# Side-chain swaps in a minibinder against a NadR/Ttd14 AAA domain

The target was a NadR/Ttd14 AAA domain-containing protein from Eubacteriales.

Target sequence: MNKKIIVIEGYLASGKSTFAVQLSKTLTIPYLIKDTFKIALCSSLSIADRYESSRFSAVTFDAMMYVTERLMETGYPFIIEGNFAPAGIKKTDESSVIKTLIHKYDYTPLTFQFMGDTQVLHQRFIERENTLERGQVNKMGFIPSYSEFDKWCHNLDMFHIGGKIIKVDTTNFSTVDFTGYFNTASLFINS

Starting binder: MRQKLFQEALKLLIQVFAKKKGNPEIQKAMDELVKELVFKFANGSLTPEKAEEIKKKVRELLKR

Structure prediction before any mutation:
């Protein structure tokens, strides 16, 4: 068994989910995306729970960690992707929960930390929020000011679970060496 | 294709987690279904038929 976990985390609108899906396809390993959990839970929770953003976020993370633990019981490698909040925003330090599971099941992590110019990412976020696909769950989604967006992104800088960290600046997608990152992930999974 | 089958079955399993949390017999059954889904994905045996068998078991848990 190859107990490896790839964590894809970082700034909003930075391209994390696309990278996670493509990486999972290339490596032929499962992936979990936090937004998938939000969407799946939307129809299963009461309107009050969905309206209360902190409770909805907490249930979403709990569900994702439940499935993560079940994956770790198998010993197979896998990918998780999301914005993992520090303590004090949602009261739970999400990276510490992930780190605890990694230690419990003797997994080795590799983190791709997505980042970039938050002015560029803010504009990308606004453009993305105007799509039809986003409207089905965006009762929670305000269009933040740049200042709020920048603060949200920088709060994510506190994520830490140990292991190797690779920073991915996606300010300009055309200059990103995605092939290099895929090769690094492949070497990690196969080491 | 097995990525799509995995994600479809996973979405149903997440609903059991949300609605049946706190029931130890249902959680035990769900634990085994999640692991079965992962094993079939990993060993290449996750066909549409096998995914549908898992989804049927998940729907029965939602009814309990």
């Amino acid at each position: 068994m190859n107990k490896k976990i790839i964590v894809i985390e970082g700034y909003l609108a930075s391209g994390k989910s696309t990278f996670a899906v493509q990486l999972s396809k290339t490596l032929t390993i499962p992936y979990l995306i936090k937004d998938t959990f939000k969407i799946a839970l939307c129809s299963s929770l009461s309107i009050a729970d969905r309206y209360e953003s902190s409770r909805f976020s907490a249930v979403t993370f709990d569900a994702m960690m439940y499935v993560t633990e079940r994956l770790m019981e198998t010993g197979y490698p896998f990918i998780i992707e999301g914005n993992f909040a520090p303590a004090g925003i949602k009261k739970t330090d999400e990276s510490s929960v992930i780190k605890t599971l990694i230690h419990k099941y003797d997994y080795t992590p590799l983190t791709f930390q997505f980042m970039g110019d938050t002015q560029v990412l803010h504009q990308r976020f606004i453009e993305r929020e105007n799509t039809l696909e986003r409207g089905q769950v965006n009762k929670m989604g305000f269009i933040p000011s740049y200042s709020e967006f920048d603060k949200w992104c920088h709060n994510l800088d506190m994520f830490h679970i140990g292991g190797k960290i690779i920073k991915v600046d996606t300010t300009n997608f055309s200059t990103v060496d995605f092939t290099g990152y895929f090769n690094t992930a492949s070497l990690f999974i196969n080491s | 294709m097995r990525q799509k089958l995995f994600q479809e079955a996973l979405k149903l399993l997440i609903q059991v987690f949300a609605k049946k949390k706190g029931n130890p017999e249902i959680q035990k059954a769900m634990d085994e279904l999640v692991k079965e889904l992962v094993f079939k994905f990993a060993n290449g045996s996750l066909t549409p038929e096998k995914a549908e068998e898992i989804k049927k078991k998940v729907r029965e848990l939602l009814k309990r």

Every structure and binding outcome here came from computation, not measurement.

## Round 1: L10M

The L10M swap hurt predicted binding. On the binder's first helix, Leu10 packed against target Val67, and methionine did the same. The contacts left the loss unexplained, and the starting binder remained the working design.

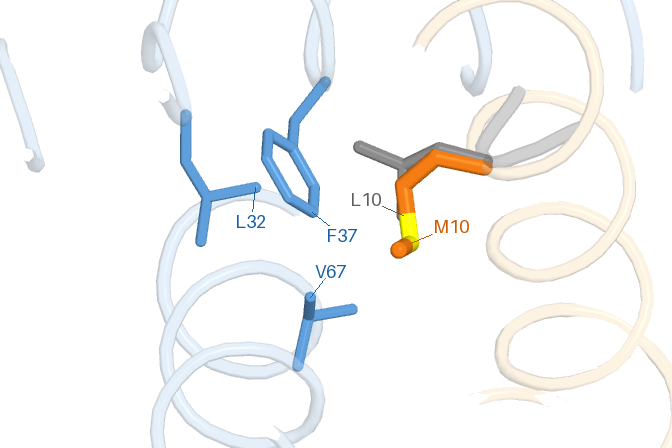
L10M beside target Leu32, Phe37 and Val67, with the old side chain gray, the new one orange and target residues blue. Throughout, dashed lines are the polar contacts of just the one model drawn; some don't hold up in repeat predictions, and the text doesn't count them.

## Round 2: K11L and K35R

The K11L/K35R variant was predicted to bind far more strongly, and became the working design. Lys11 had touched target Thr36, while leucine also reached Ala40, plausibly suiting that small, uncharged patch. On the second helix, Arg35 preserved lysine's salt bridge to target Glu73 and lay against Arg70 despite their like charges. Neither swap was tested alone.

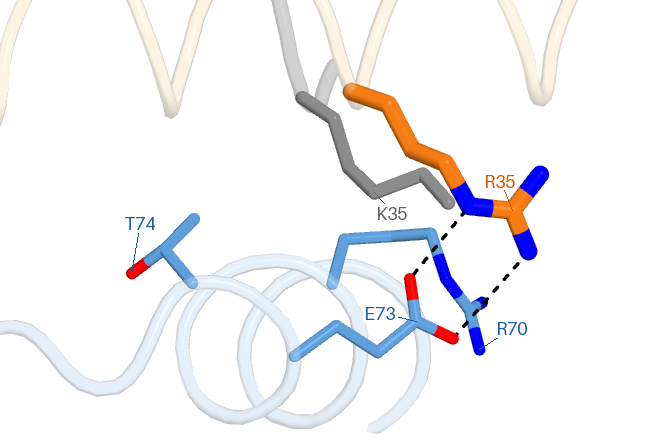
K35R with target Arg70, Glu73 and Thr74.

## Round 3: L10Q and Q27L

With L10Q and Q27L, much predicted affinity was lost, and both were dropped. Leu10 had been resting on target Phe37 and Val67, but polar glutamine held only Phe37. Binder position 27 merely grazed target Tyr66 either way, so leucine offered no visible compensation.

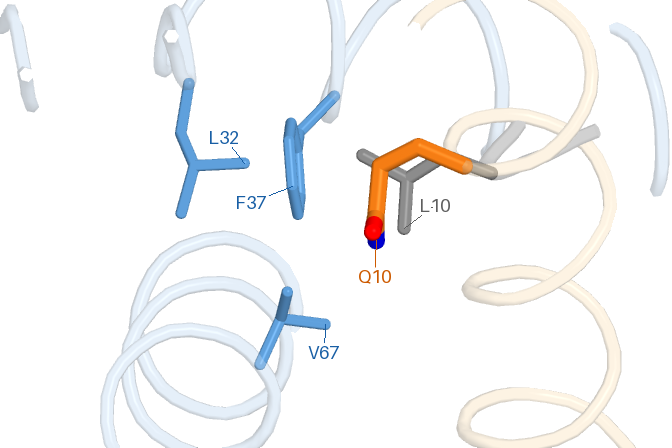
L10Q near target Leu32, Phe37 and Val67.

## Round 4: M30V

The model suggested that M30V left affinity far lower. Met30, on the second helix, had lain against target Tyr66, which valine hardly reached. The ring probably needed a longer side chain to cover it, and methionine stayed.

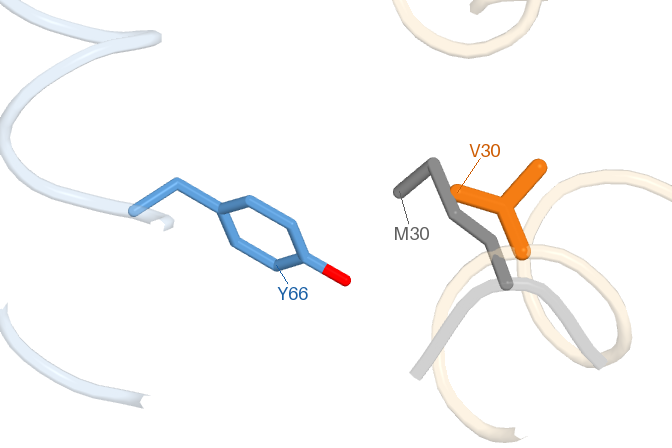
M30V opposite target Tyr66.

## Round 5: Q7L and A18I

When Q7L and A18I were introduced, modelled binding weakened sharply. Gln7 had packed on target Tyr31 and hydrogen-bonded to its backbone. Leucine, with no polar group, made no steady contact. Ile18 packed against target Leu41 and Val59, improving on alanine's reach, but the lost strand contact may have mattered more. Neither swap was kept.

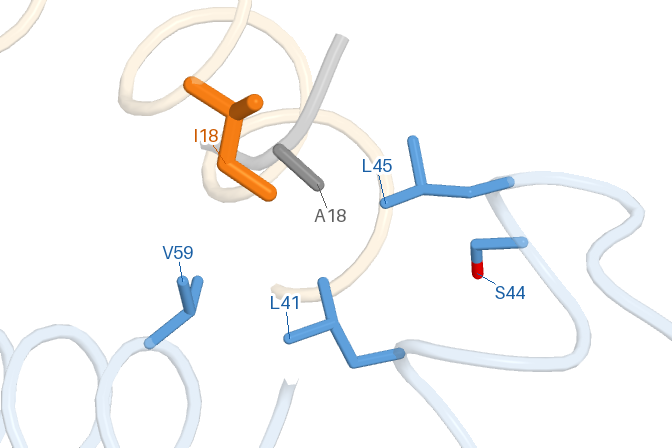
A18I among target Leu41, Ser44, Leu45 and Val59.

## Round 6: L10F and L11A

The L10F/L11A pair badly hurt predicted binding and was discarded. Phe10 retained leucine's contacts with target Phe37 and Val67, whereas Ala11 gave up Thr36 and only brushed Ala40. Lost nonpolar coverage was a likely cause, though the bulkier ring could also have fitted poorly.

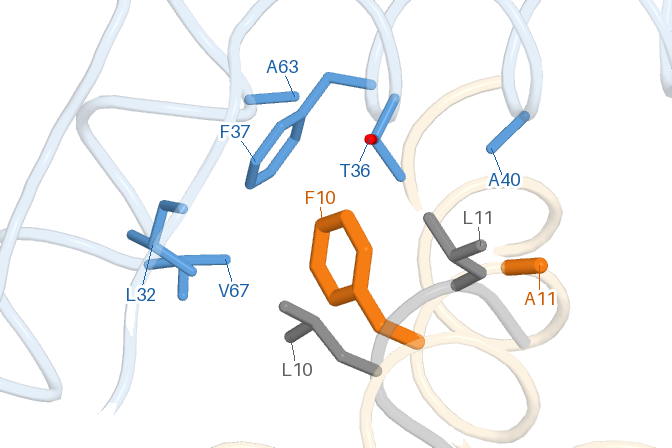
L10F and L11A with target Thr36, Phe37, Ala40 and Val67.

## Round 7: Q15N and F39V

The Q15N/F39V variant was expected to bind far more weakly than the working design, which stood. Asn15 hydrogen-bonded to target Ser44, which glutamine had only skimmed. Val39, however, lost phenylalanine's packing on target Thr74 and Tyr76, probably because it was too short.

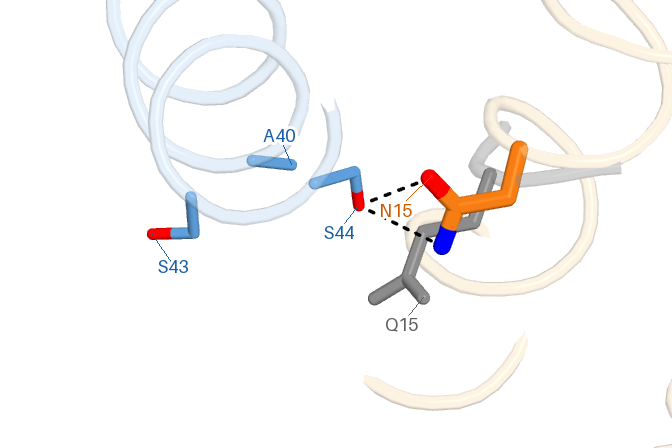
Q15N facing target Ala40, Ser43 and Ser44.

## Round 8: I14V and F17Y

With I14V and F17Y, predicted affinity was gained, and both were carried forward. The smaller Val14 still packed on target Phe37 and Leu41. Tyr17 kept the ring's contacts with target Asp62, Ala63 and Tyr66, and its hydroxyl added a hydrogen bond to Asp62. Binder Lys21 also regained a salt bridge to Asp62. Satisfying that carboxylate may have helped, but the swaps were never separated.

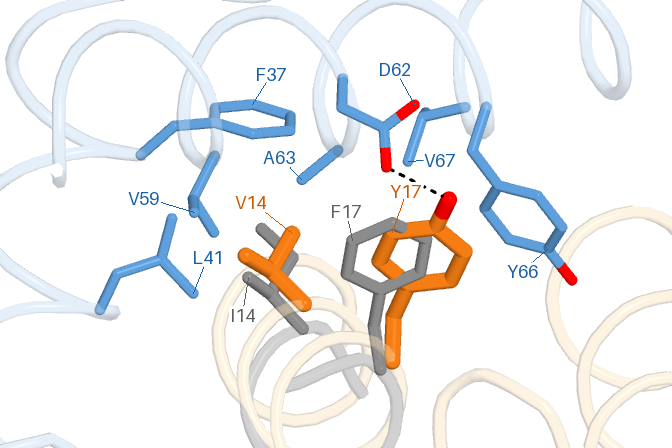
F17Y and I14V against target Phe37, Leu41, Asp62, Ala63 and Tyr66.

## Round 9: Y17M and F39L

The model put affinity far lower after Y17M and F39L, so both were rejected. Met17 still touched target Ala63 and Tyr66 but lost tyrosine's packing and hydrogen bond with Asp62, and binder Lys21's salt bridge vanished too. Leu39 touched target Thr74, while Phe39 had no steady contact in the working design's model. That pointed toward position 17 as the larger problem.

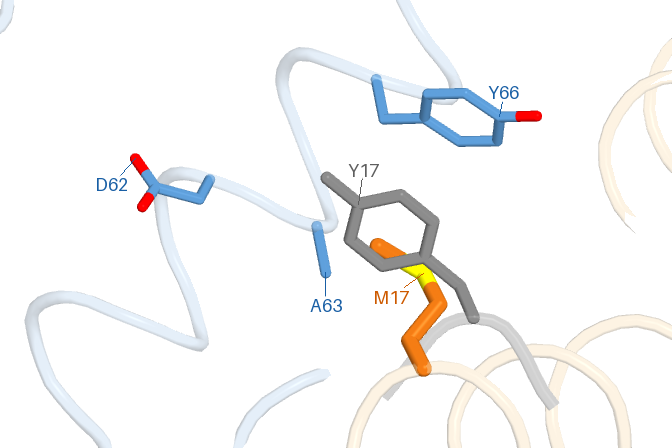
Y17M with target Asp62, Ala63 and Tyr66.

## Round 10: L10Q and Q27M

When L10Q and Q27M went in, modelled binding stayed about the same, and the working design was unchanged. Gln10 again lost target Val67, but this time hydrogen-bonded to Thr36. Met27 packed on target Tyr66, which glutamine had barely reached. These gains may have offset the loss, although the background also differed from round 3.

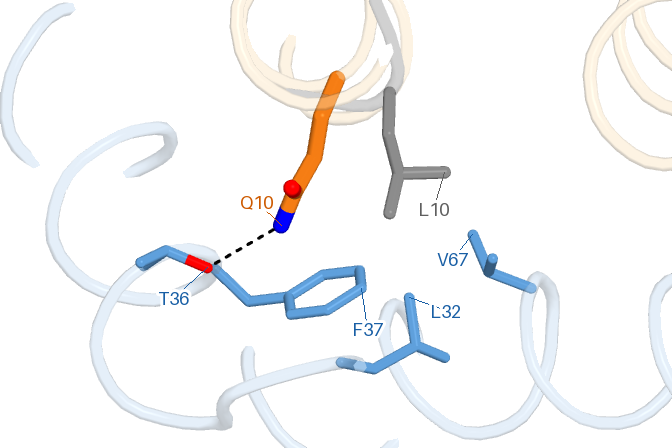
L10Q among target Leu32, Thr36, Phe37 and Val67.

## Round 11: Q3V

The Q3V swap helped predicted binding and joined the working design. Near the start of the first helix, Gln3 had hydrogen-bonded to target Ser24 and the Ile29 backbone while packing on Tyr31. Valine gave up those bonds and packed on Thr28 and Tyr31. Exposed hydrogen bonds compete with water, so compact nonpolar packing may have been worth more here.

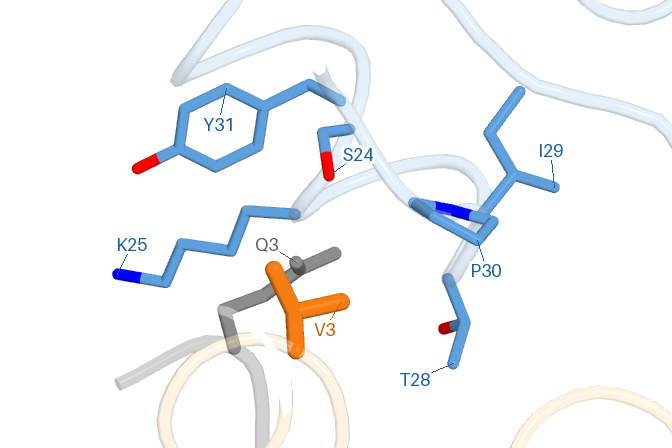
Q3V beside target Ser24, Thr28, Ile29 and Tyr31.

## Round 12: A18V and F39Y

The A18V/F39Y variant was predicted to bind more weakly and was set aside. Val18 added target Val59 to alanine's contact with Leu41. Phe39 had been lying against target Glu73 and Thr74, but tyrosine found no steady partner. Either that loss or crowding at position 18 could have been responsible.

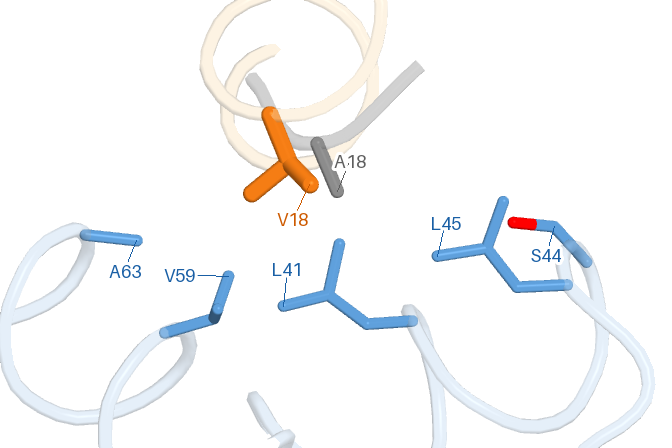
A18V near target Leu41, Ser44 and Val59.

## Round 13: V3S and F41L

As a result of V3S and F41L, predicted affinity fell steeply, and neither was retained. Ser3 lost target Thr28 and scarcely touched Tyr31. Phe41 had spanned target Ile29, Pro30 and Tyr76, while leucine reached only Pro30. Both swaps thinned the packing around the same target loop.

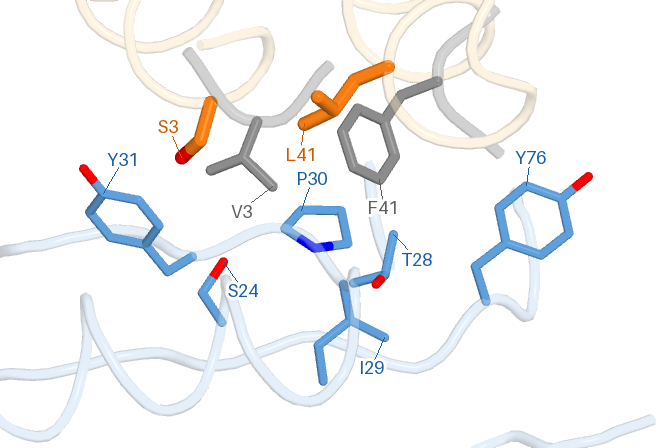
F41L and V3S with target Thr28, Ile29, Pro30, Tyr31 and Tyr76.

## Round 14: K19Q and A42Q

The model suggested that K19Q and A42Q left affinity much lower, and the pair was dropped. Gln19 formed a hydrogen bond to target Ser44, which lysine had only grazed. Ala42 had nestled against target Thr74 and Tyr76, but glutamine kept only Tyr76, perhaps being too large for the space.

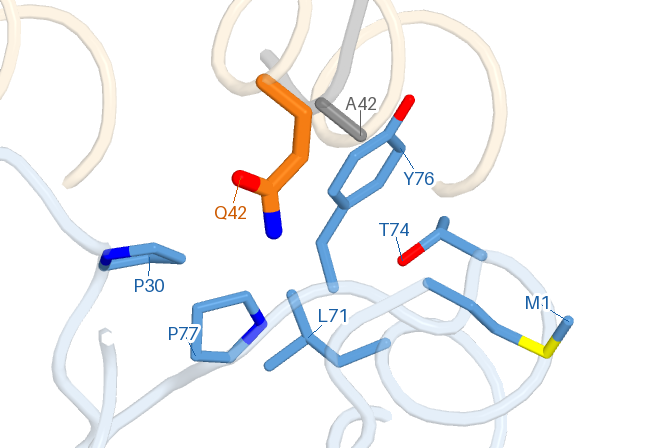
A42Q next to target Thr74 and Tyr76.

## Round 15: R2K and V38A

With R2K and V38A, modelled binding weakened greatly, so the working design stood. Binder Arg2 had only faint contact with target Thr28 and Tyr76, and lysine had nothing steady. Val38 had packed among target Arg70, Leu71 and Thr74, which alanine largely failed to reach. Underfilling that site seemed the likelier cause.

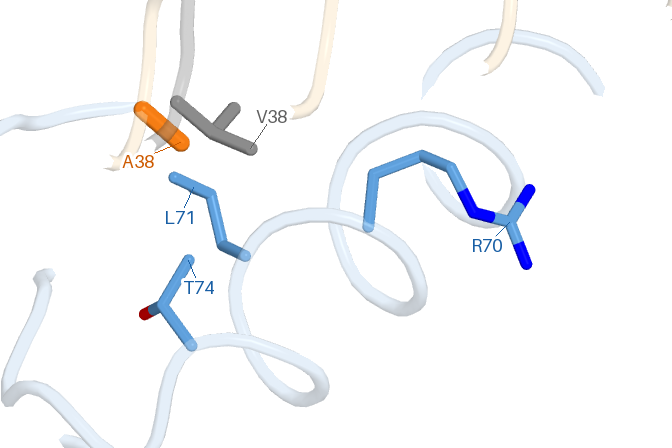
V38A facing target Arg70, Leu71 and Thr74.

## Round 16: V3N

The V3N swap severely hurt predicted binding, and valine stayed. Asparagine still touched target Tyr31 but lost Thr28, without forming the hydrogen bonds glutamine once made. This single swap strengthened the case for a nonpolar residue here.

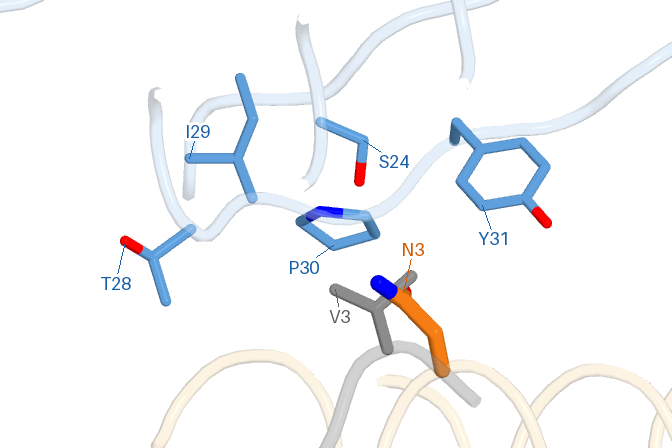
V3N beside target Thr28 and Tyr31.

## Round 17: Q15E and K40F

The Q15E/K40F variant was expected to bind far more weakly and was rejected. Gln15 had packed on target Ala40 and Ser44 and hydrogen-bonded to Ser43. Glutamate, charged and lacking the amide's hydrogen-bond donor, kept only Ser44. Binder position 40 had no steady target contact either way, though an indirect effect remained possible.

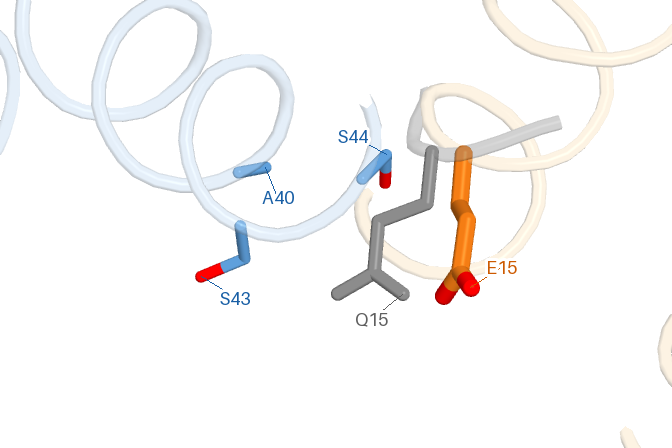
Q15E with target Ala40, Ser43 and Ser44.

## Round 18: R2L and D31E

With R2L and D31E, much predicted affinity was lost, and neither was adopted. Leu2 shed arginine's faint contacts with target Thr28 and Tyr76. Asp31 had hydrogen-bonded to target Tyr66, whereas Glu31 simply packed on Tyr66 and Arg70. The extra methylene may have moved the carboxylate out of position.

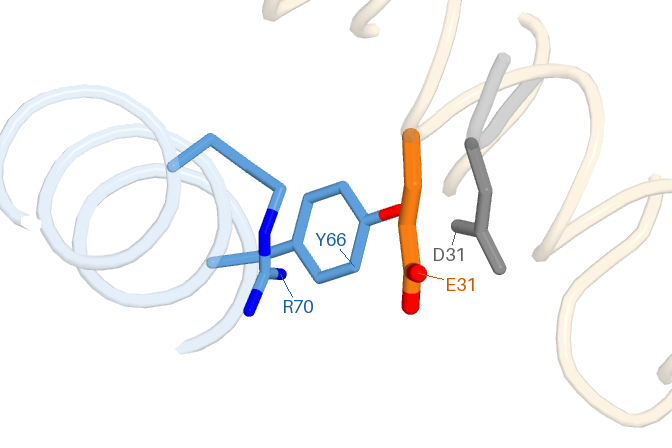
D31E near target Tyr66 and Arg70.

## The resulting binder

The best design was the one from round 11, carrying Q3V, K11L, I14V, F17Y and K35R. It had a confidently modelled interface and was predicted to bind far better than the start.

Final sequence: MRVKLFQEALLLLVQVYAKKKGNPEIQKAMDELVRELVFKFANGSLTPEKAEEIKKKVRELLKR

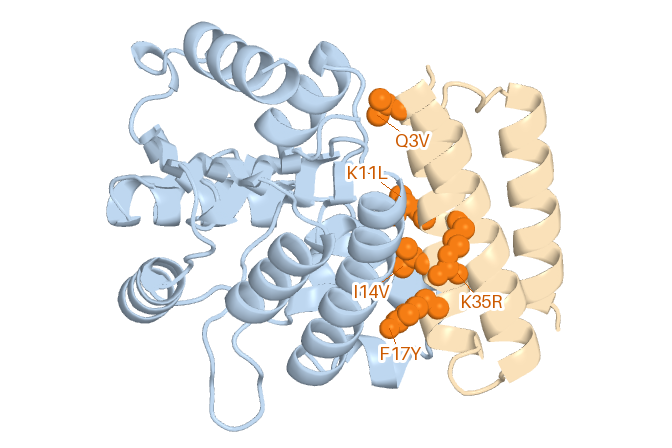
The whole final complex, with the target pale blue, the binder pale orange and side chains that differ from the start as orange spheres.

## What the predictions favored for this target

On the binder's first helix, the predictions favored compact, nonpolar Val3 against target Thr28 and Tyr31, with Leu10, Leu11 and Val14 covering the patch formed by target Thr36, Phe37, Ala40, Leu41 and Val67. Glutamine suited binder positions 7 and 15, bonding to the target's Tyr31 backbone and Ser43. Binder Tyr17 supplied a ring against target Asp62, Ala63 and Tyr66, although its hydrogen bond was absent from the final model.

On the second helix, they favored long Met30 and short, polar Asp31 at target Tyr66, and a positive charge at position 35 for target Glu73. Binder Val38, Phe39, Phe41 and small Ala42 covered the surface around target Pro30, Leu71, Thr74 and Tyr76.

The clearest things to avoid, each tested alone, were Asn3, Met10 and Val30. Paired swaps also argued, less directly, against shrinking binder positions 11, 38 and 41, enlarging 18 or 42, or replacing Phe39. A new contact often failed to rescue a variant that had given up an established one.